Designing an antibody against a Bacillaceae PH domain-containing protein

The site on this target, a PH domain-containing protein from Bacillaceae, poses a mixed chemical problem. Acidic and basic side chains lie among nonpolar ones and exposed strand backbone, so a binder must compensate for the water it strips from polar groups while fitting the greasy surfaces between them. The binder here is an antibody Fv. All structures and binding outcomes are computational estimates, and none has been measured.

Target sequence: MQVTTQQIKQMLKEDEQLLATRRCSLLTYIFTFTPRPGVLAATTERLMFVGDYLIQPGELVETYDYTTIQKFRLKRGLFYPRFSLKVKGDQVQFKYLSDSQPQAFIELVNAQRKHVR

Starting design: VH: EVQLVESGGGVVQPGRSLRLSCAASGFIFGDFAMHWVRQAPGKGLEWVAVIWFNGNKKYYADSVKGRFTISRDNSKSTLYLQMNNLRAEDTAVYYCARPLHIVVTPHRAINTPLGYWGQGTLVTVSS VL: QSVLTQPPSVSAAPGQKVTISCSGSSSNIGSNDVSWYQQLPGTAPKLLIYDDSVRPSGIPDRFSGSKSGTSATLGITGLQTGDEADYYCGTGDDSSDTAVFGGGTKLTVL

The two are predicted to dock like this:
């Protein structure tokens, strides 16, 4: 079942606001065999990935505080287009939909990273 | 309903070995990183180890590194802790714990809220 | 010798409010989300707060959490005798690639 925007909002801290979402698939750089579909959400505090679910929402949840993100950019070339995230030395990649305005999402997240100093 | 049941605790002499098991049910075991946490009698919680969902990454507290091995058998929904060269300071209740969430990055597997805990199994290391 | 420092005990009367502090460093609380655990006498720990301030389903809103810099705080209002327990903060430590807990705080409701 696909995770909804309302379900993501219920996972946020009291004063945390949801700013934008992009449907994508989480790819671990170690295990790319089975991509995990879900939503990449930018909030006022963090970037979140919330996976689609079988029984109940909120099983797959990864969070990345903006202060710990080292890079967040688009990658193209020989592989499928993806968001590329470097956080605490970990490499995380998300396969995005081609018509999802990925550059606007990158710019929004990087603007938030500047604000949370 | 998520259930975690530890077993294999007992009284052993210093220098001996013991293997703990944690039987899991009520969730897809192979999707989750798994943790061991211990608590010496009358003391606080001490994190022991974590293993990734597929077993490919393992992290240990310094106090047990080189002596303890965390492992899992996803086909049996079972988590293990092999404890070698046991010392008196290893005397504790050992808890099996599952994160609240499925996580797939190394730092998230280490720093994750532990949403579900077993009842614990007591290991006593004494002469 | 806990990486995270908590007061050893706190107490208050039923109906009152109490706070429990958790002090760490930039490599743990300063860089990682904080969780809080309740351990009732003779039982396993139970997750009370995660992501600094978020309550899991079934945790009443009289439990609250916050974080500032390298310190975290658990707040409990409307104290009940059933809140008598040990409380632990927990988080990751980036410098050692480990999870860490505070030493625990015994709450007494008098």
């Amino acid at each position: 079942m696909q995770v909804t925007t309302q379900q993501i909002k219920q996972m946020l801290k009291e004063d945390e606001q949801l700013l934008a979402t992009r449907r994508c698939s989480l790819l671990t750089y170690i295990f790319t065999f089975t991509p995990r579909p879900g939503v990449l959400a930018a909030t006022t505090e963090r970037l979140m990935f919330v996976g689609d679910y079988l029984i109940q929402p909120g099983e797959l949840v990864e969070t990345y505080d903006y202060t710990t993100i080292q890079k967040f950019r688009l990658k193209r070339g020989l592989f499928y287009p993806r968001f590329s995230l470097k956080v605490k030395g970990d490499q995380v990649q998300f396969k995005y939909l081609s018509d999802s305005q990925p550059q606007a999402f990158i710019e929004l997240v990087n603007a938030q990273r500047k604000h949370v100093r | 309903e998520v259930q975690l049941v530890e077993s294999g605790g007992g009284v052993v002499q210093p220098g001996r070995s013991l293997r703990l098991s944690c039987a899991a049910s009520g969730f897809i075991f192979g999707d989750f990183a798994m943790h061991w946490v211990r608590q010496a009698p009358g003391k606080g919680l001490e994190w022991v180890a974590v293993i990734w969902f597929n077993g490919n990454k393992k992290y240990y507290a310094d106090s047990v590194k080189g002596r303890f091995t965390i492992s899992r058998d996803n086909s049996k929904s079972t988590l293990y802790l092999q404890m070698n060269n046991l010392r008196a300071e290893d005397t504790a209740v050992y808890y099996c714990a599952r994160p609240l969430h499925i996580v797939v990055t190394p730092h998230r597997a280490i720093n994750t809220p532990l949403g579900y805990w077993g009842q614990g199994t007591l290991v006593t290391v004494s002469s | 010798q806990s990486v995270l420092t908590q007061p050893p005990s706190v107490s208050a009367a039923p109906g009152q409010k109490v706070t429990i502090s958790c002090s760490g460093s930039s490599s743990n609380i300063g860089s990682n989300d904080v969780s809080w655990y309740q351990q009732l006498p003779g039982t396993a720990p139970k997750l009370l707060i995660y992501d600094d301030s978020v309550r899991p389903s079934g945790i009443p809103d009289r439990f609250s959490g916050s974080k500032s810099g390298t310190s975290a705080t658990l707040g409990i209002t409307g104290l009940q005798t059933g809140d008598e327990a040990d409380y632990y903060c927990g988080t990751g430590d980036d410098s050692s690639d480990t999870a860490v807990f505070g030493g625990g705080t015994k709450l007494t409701v008098l």

The prefixes H: and L: mark the binder's heavy and light chains, and residues without a prefix belong to the target. Numbering runs sequentially along each chain and follows no antibody convention.

At the outset, CDR-H3 lies along the target from Glu59 to Glu62 and reaches over to Asp90. Light-chain aspartates form salt bridges with Lys13, Arg46 and Lys88. Each step alters the current lead, the best design up to that point.

1. H:Arg108Leu is predicted to make the binder bind the target better. The arginine in CDR-H3 rests against Glu62, and leucine keeps that contact while adding Tyr64, although H:His107 loses its packing with Lys88. A compact nonpolar side chain may suit this spot better than a long charged one that forms no salt bridge. The variant becomes the current lead.

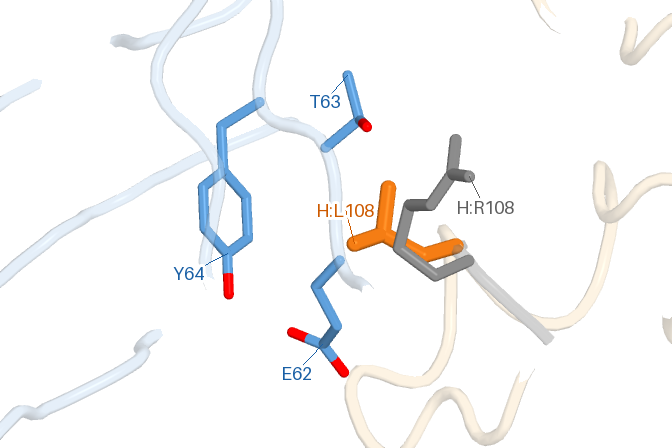
H:Arg108Leu is shown with the old side chain in gray, the new one in orange, and target residues Glu62, Thr63 and Tyr64 in blue. Here and below, any dashes link polar atoms that lie close in one sampled model; the description keeps to bonds found in a majority of the models.

2. The binder is changed by H:His101Phe, and what follows for predicted binding is essentially no net effect. Either ring lies against Val61 from this CDR-H3 position, which suggests that this contact depends more on shape than on polarity. The current lead keeps histidine.

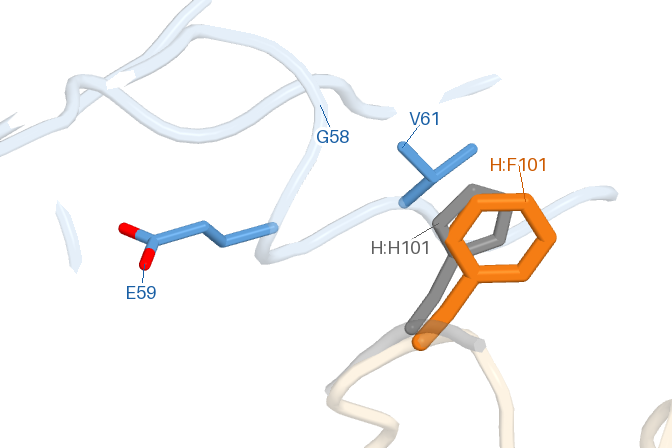
H:His101Phe is shown beside Gly58, Glu59 and Val61.

3. The variant with H:Ile102Leu and H:His107Thr seems, in the model, to bind far less strongly than the current lead. Leucine preserves the isoleucine's contacts, including backbone hydrogen bonds with Glu59 and Val61. Threonine still holds Asp90 but lacks histidine's hydrogen bond to the Lys88 backbone, and L:Asp94 stops packing against Lys88. A looser grip there is a plausible cause, though neither substitution is tested alone. Both are dropped.

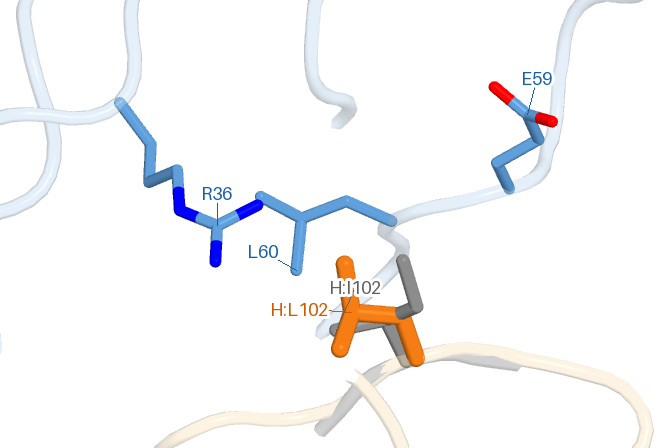
H:Ile102Leu is shown with Arg36, Glu59 and Leu60.

4. It is the combination of H:Pro106Ser, L:Val54Ile and L:Asp94Asn that is assessed here, and its computed binding is far weaker than the current lead's. Serine trades proline's contacts with Tyr29 and Asp90 for a hydrogen bond to Asp90. In CDR-L2, isoleucine only grazes Lys13, where valine sits snugly. In CDR-L3, neutral asparagine gives up the Lys88 salt bridge, and L:Ser31 also loses its bond to that lysine. A new bridge from L:Asp33 to Lys13 apparently cannot compensate, and nothing is kept.

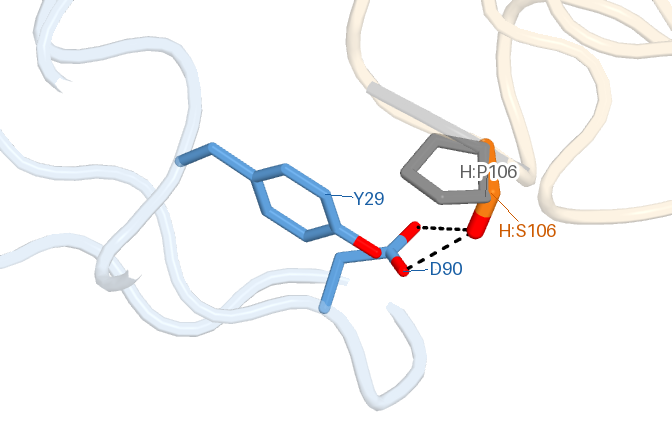
H:Pro106Ser is shown near Tyr29 and Asp90.

5. Here H:Leu108Ser, L:Asn32Phe and L:Asp51Asn are examined, and predicted binding is greatly diminished. Little serine loses leucine's packing against Glu62 and Tyr64. Phenylalanine in CDR-L1 cannot reproduce asparagine's hydrogen bond to Lys88, and removing the charge in CDR-L2 ends the salt bridge with Arg46. Any of these losses could contribute, and the current lead stands.

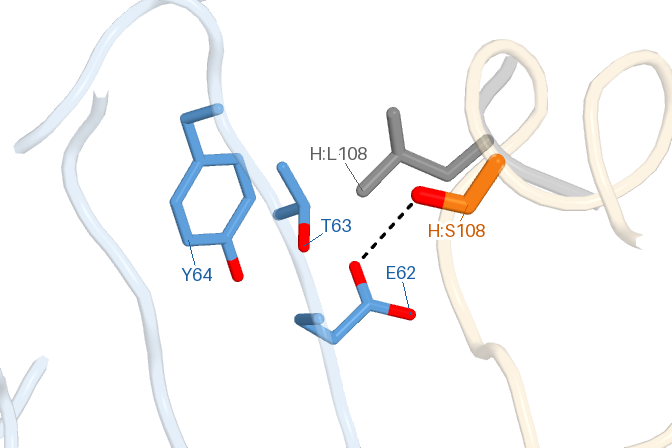
H:Leu108Ser is shown with Glu62, Thr63 and Tyr64.

6. H:Val103Leu is expected to make the binder bind worse. Both side chains touch Glu62, but with leucine the neighbouring H:Ile102 loses its backbone hydrogen bond with Val61. Valine branches close to the main chain and favors an extended conformation, so leucine may support the local backbone pairing less well. Valine stays in the current lead.

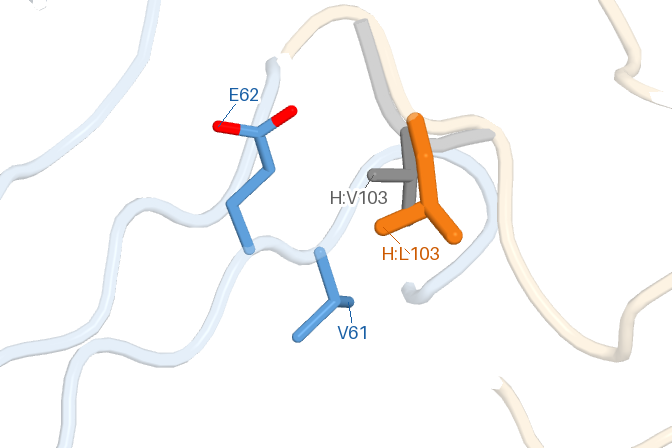
H:Val103Leu is shown beside Val61 and Glu62.

7. The binder receives H:Asn54His and H:His101Glu, and what follows is a large predicted impairment. In CDR-H2, a glancing contact with Thr32 gives way to histidine lying against Phe33. Glutamate still touches Val61, but the backbone bond between H:Ile102 and Val61 disappears. Placing a carboxylate near the acidic Glu59 may unsettle the loop, although the pair's effects cannot be separated. Neither is retained.

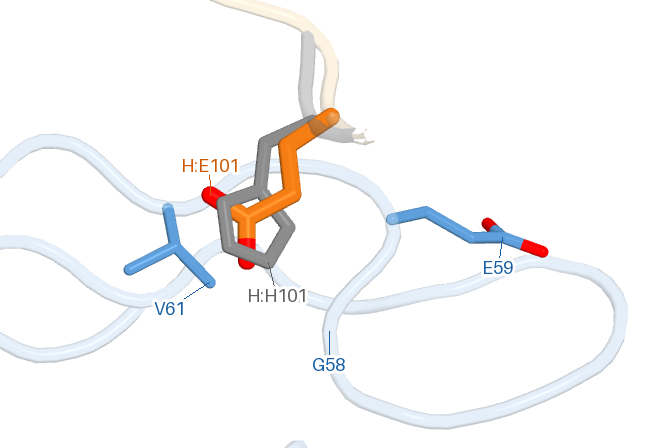
H:His101Glu is shown with Gly58, Glu59 and Val61.

8. The variant with H:Asp31Trp and H:Trp52Met appears, by prediction, to bind more strongly than the current lead. In CDR-H1, aspartate's salt bridge with Arg36 is exchanged for tryptophan resting on Leu54, while H:His101 gains a hydrogen bond to the Gly58 backbone. Neither residue at H:52 engages the target consistently in this comparison. Covering nonpolar surface may be worth more than the salt bridge, but methionine could help indirectly. Both substitutions are carried forward.

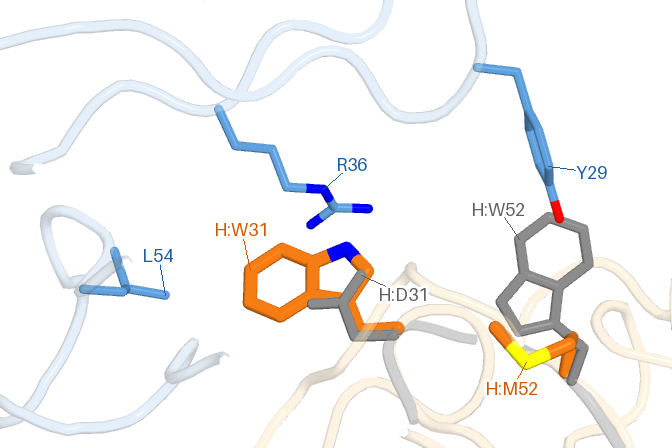
H:Asp31Trp and H:Trp52Met are shown with Tyr29, Arg36 and Leu54.

9. It is L:Asp94Gln that is assessed here, and modelled binding is weaker than that of the current lead. Glutamine still lies against Lys88 but forms no salt bridge, and H:His107 loses its bond to the Lys88 backbone while picking up Val87. Because the substitution stands alone, it suggests that the negative charge matters beyond simple contact. Aspartate stays.

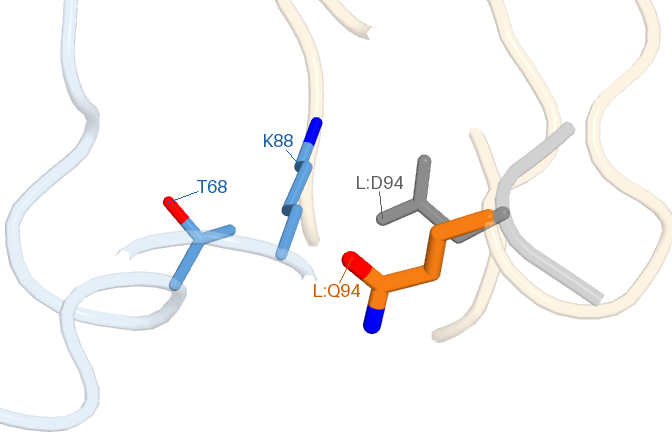
L:Asp94Gln is shown near Thr68 and Lys88.

10. Here H:His107Arg and H:Leu108His are examined, and computed binding falls sharply. Arginine abandons the hydrogen bonds to Asp90 and the Lys88 backbone and brings a positive charge close to Lys88, which also loses its bond with L:Asn32. The new histidine keeps leucine's contacts and bonds to the Thr63 backbone. Repulsion and lost bonds probably outweigh that gain, and the pair is set aside.

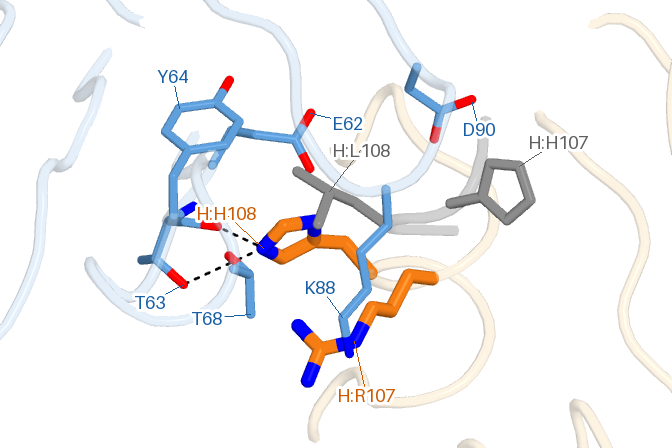
H:His107Arg and H:Leu108His are shown among Glu62, Thr63, Tyr64, Lys88 and Asp90.

11. Together, H:Asn56Tyr and H:Pro106Ser are predicted to make binding worse. Tyrosine in CDR-H2 forfeits asparagine's hydrogen bond to Tyr29 and finds no lasting partner. Serine replaces proline's packing against Asp90 with a backbone hydrogen bond, while nearby loop residues lose contacts with Tyr64, Lys88 and Val92. Proline's rigid ring may help shape CDR-H3, though its role is not isolated. The current lead is unchanged.

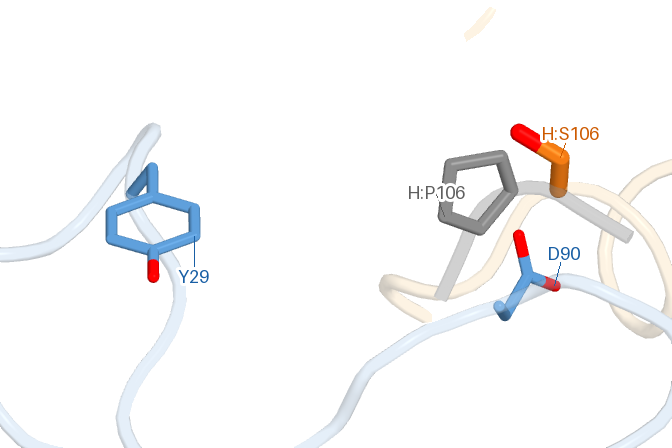
H:Pro106Ser is shown with Tyr29 and Asp90.

12. The binder is changed by H:Leu108Tyr and L:Asp51Glu, with a severe impairment of modelled binding. Tyrosine leaves Glu62, spreads across Thr63, Tyr64, Val87 and Lys88, and bonds to Thr68. Glutamate preserves the Arg46 salt bridge. However, H:Ile102 loses its backbone bond with Val61, so the bulky ring may win its contacts by displacing the loop. Neither substitution is kept.

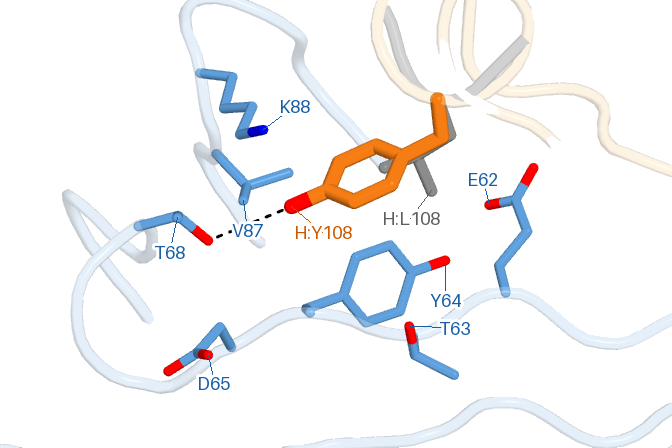
H:Leu108Tyr is shown among Glu62, Thr63, Tyr64, Thr68, Val87 and Lys88.

13. The variant with H:Ile102Tyr, H:Val103Tyr and H:Val104Tyr seems, in the model, to bind more strongly than the current lead. H:Tyr102 and H:Tyr103 keep their predecessors' contacts, including the backbone pairing. H:Tyr104 retains Thr28 and the backbone bond to Glu62, gives up Leu26, and reaches Leu60 and Arg36, hydrogen bonding to the arginine. A broad ring with a polar tip plausibly suits this mixed patch, but credit belongs to the trio. All are carried forward, despite some lost contacts at H:His107 and H:Leu108.

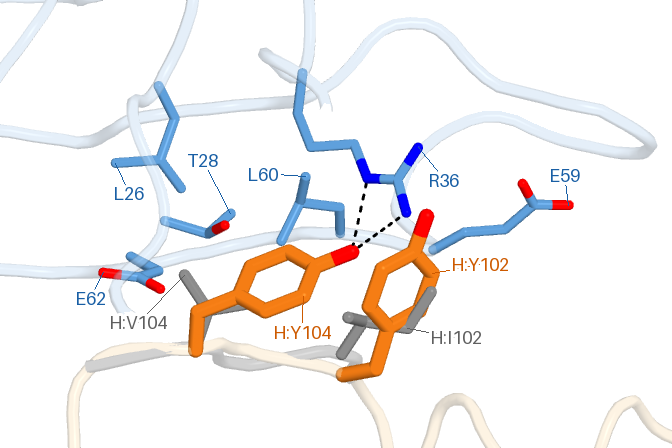
H:Ile102Tyr and H:Val104Tyr are shown with Leu26, Thr28, Arg36, Glu59, Leu60 and Glu62.

14. It is the pairing of H:His101Phe with H:Tyr102Ile that is assessed here, and its predicted binding is far weaker than the current lead's. Phenylalanine keeps Val61 but loses histidine's packing and hydrogen bond with Gly58, and isoleucine lacks the backbone bond with Val61. The same phenylalanine is neutral in step 2, before histidine engages Gly58, so its cost may depend on the surrounding design. Both substitutions are discarded.

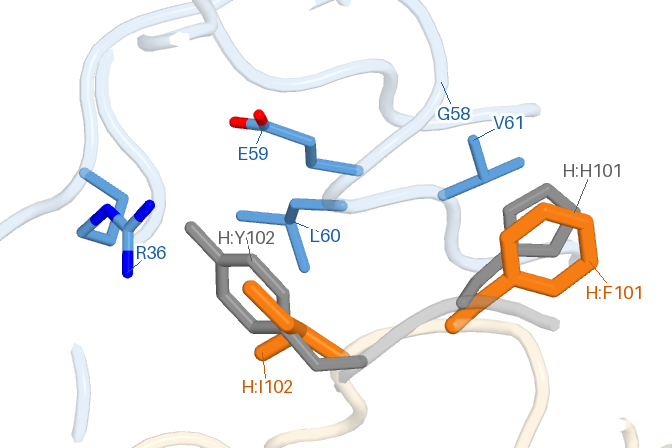
H:His101Phe and H:Tyr102Ile are shown with Arg36, Gly58, Glu59, Leu60 and Val61.

15. Here H:Tyr103His and H:Leu108Tyr are examined, and expected binding is much diminished. Histidine keeps the Glu62 contact and bonds to the Val61 backbone, while tyrosine again leaves Glu62 for Thr63, Tyr64, Val87 and Lys88. Meanwhile H:Tyr102 loses its own backbone bond with Val61, and H:Pro106 parts from Asp90. As in step 12, added contacts seem to come at the expense of the loop's fit. The current lead remains.

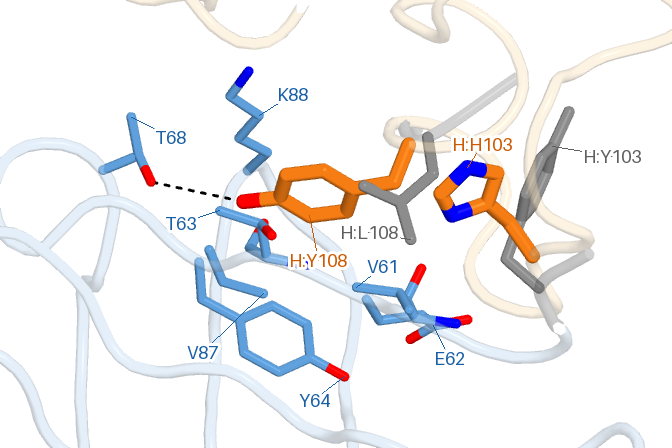
H:Tyr103His and H:Leu108Tyr are shown among Val61, Glu62, Thr63, Tyr64, Val87 and Lys88.

16. H:Trp31Met, H:His107Tyr and L:Ser53Trp are predicted to make the binder bind far worse. Methionine loses Leu54, and tyrosine exchanges histidine's side-chain bond to Asp90 for one to the Thr63 backbone. Tryptophan in CDR-L2 lacks even serine's faint contact with Lys13. The antibody shifts on the target and H:His101 lets go of Gly58 and Val61, suggesting a broad disruption that cannot be assigned to one substitution. None is adopted.

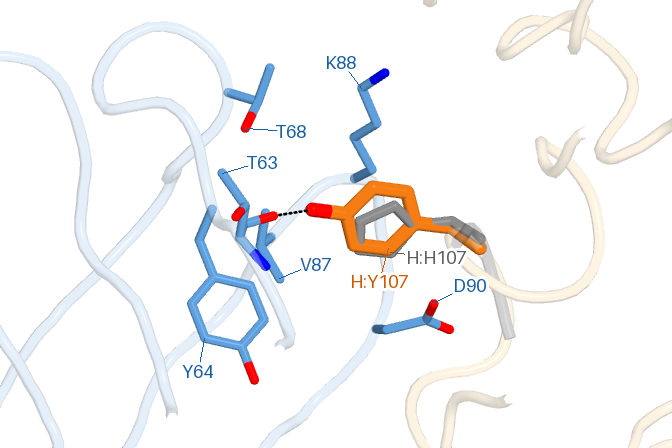
H:His107Tyr is shown with Thr63, Tyr64, Thr68, Val87, Lys88 and Asp90.

The best design overall comes from step 13. It carries H:Asp31Trp, H:Trp52Met, H:Ile102Tyr, H:Val103Tyr, H:Val104Tyr and H:Arg108Leu with the original light chain. Its interface is modelled with confidence, and its predicted binding is far better than the starting design's.

Final design: VH: EVQLVESGGGVVQPGRSLRLSCAASGFIFGWFAMHWVRQAPGKGLEWVAVIMFNGNKKYYADSVKGRFTISRDNSKSTLYLQMNNLRAEDTAVYYCARPLHYYYTPHLAINTPLGYWGQGTLVTVSS VL: QSVLTQPPSVSAAPGQKVTISCSGSSSNIGSNDVSWYQQLPGTAPKLLIYDDSVRPSGIPDRFSGSKSGTSATLGITGLQTGDEADYYCGTGDDSSDTAVFGGGTKLTVL

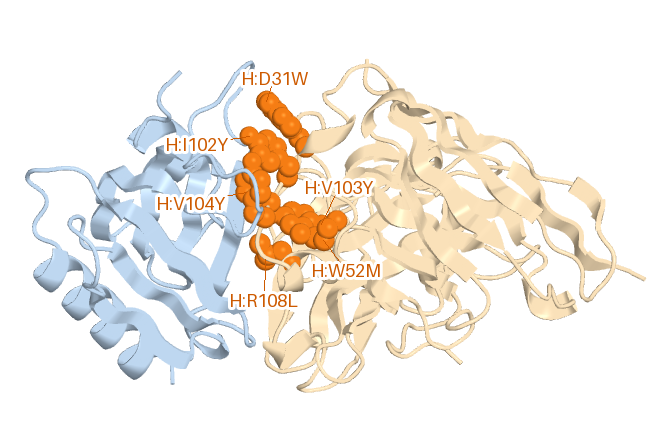
The whole final complex is shown with the target in pale blue, the binder in pale orange, and side chains that differ from the start as orange spheres.

Against this target, the predictions favor a CDR-H3 whose backbone pairs with Glu59 and Val61 through H:102. Every variant that loses that Val61 bond is predicted to bind less well. Tyrosines at H:102 to H:104 are favored as a group, along with histidine at H:101 for Gly58, proline at H:106, histidine at H:107 for Asp90, and a medium-sized nonpolar residue at H:108. H:Thr105 bonds to Glu62, but no alternative is tested.

Around that loop, the predictions favor a negative charge at L:94 facing Lys88, and tryptophan at H:31 over Leu54, introduced together with methionine at H:52. The light chain's other polar links to Lys13, Arg46 and Lys88 look worth preserving, on less direct evidence. The predictions argue against leucine at H:103 and, from combined substitutions only, against an acid at H:101, a positive charge at H:107 or a bulky ring at H:108. Extra contacts appear to help only when the backbone pairing survives.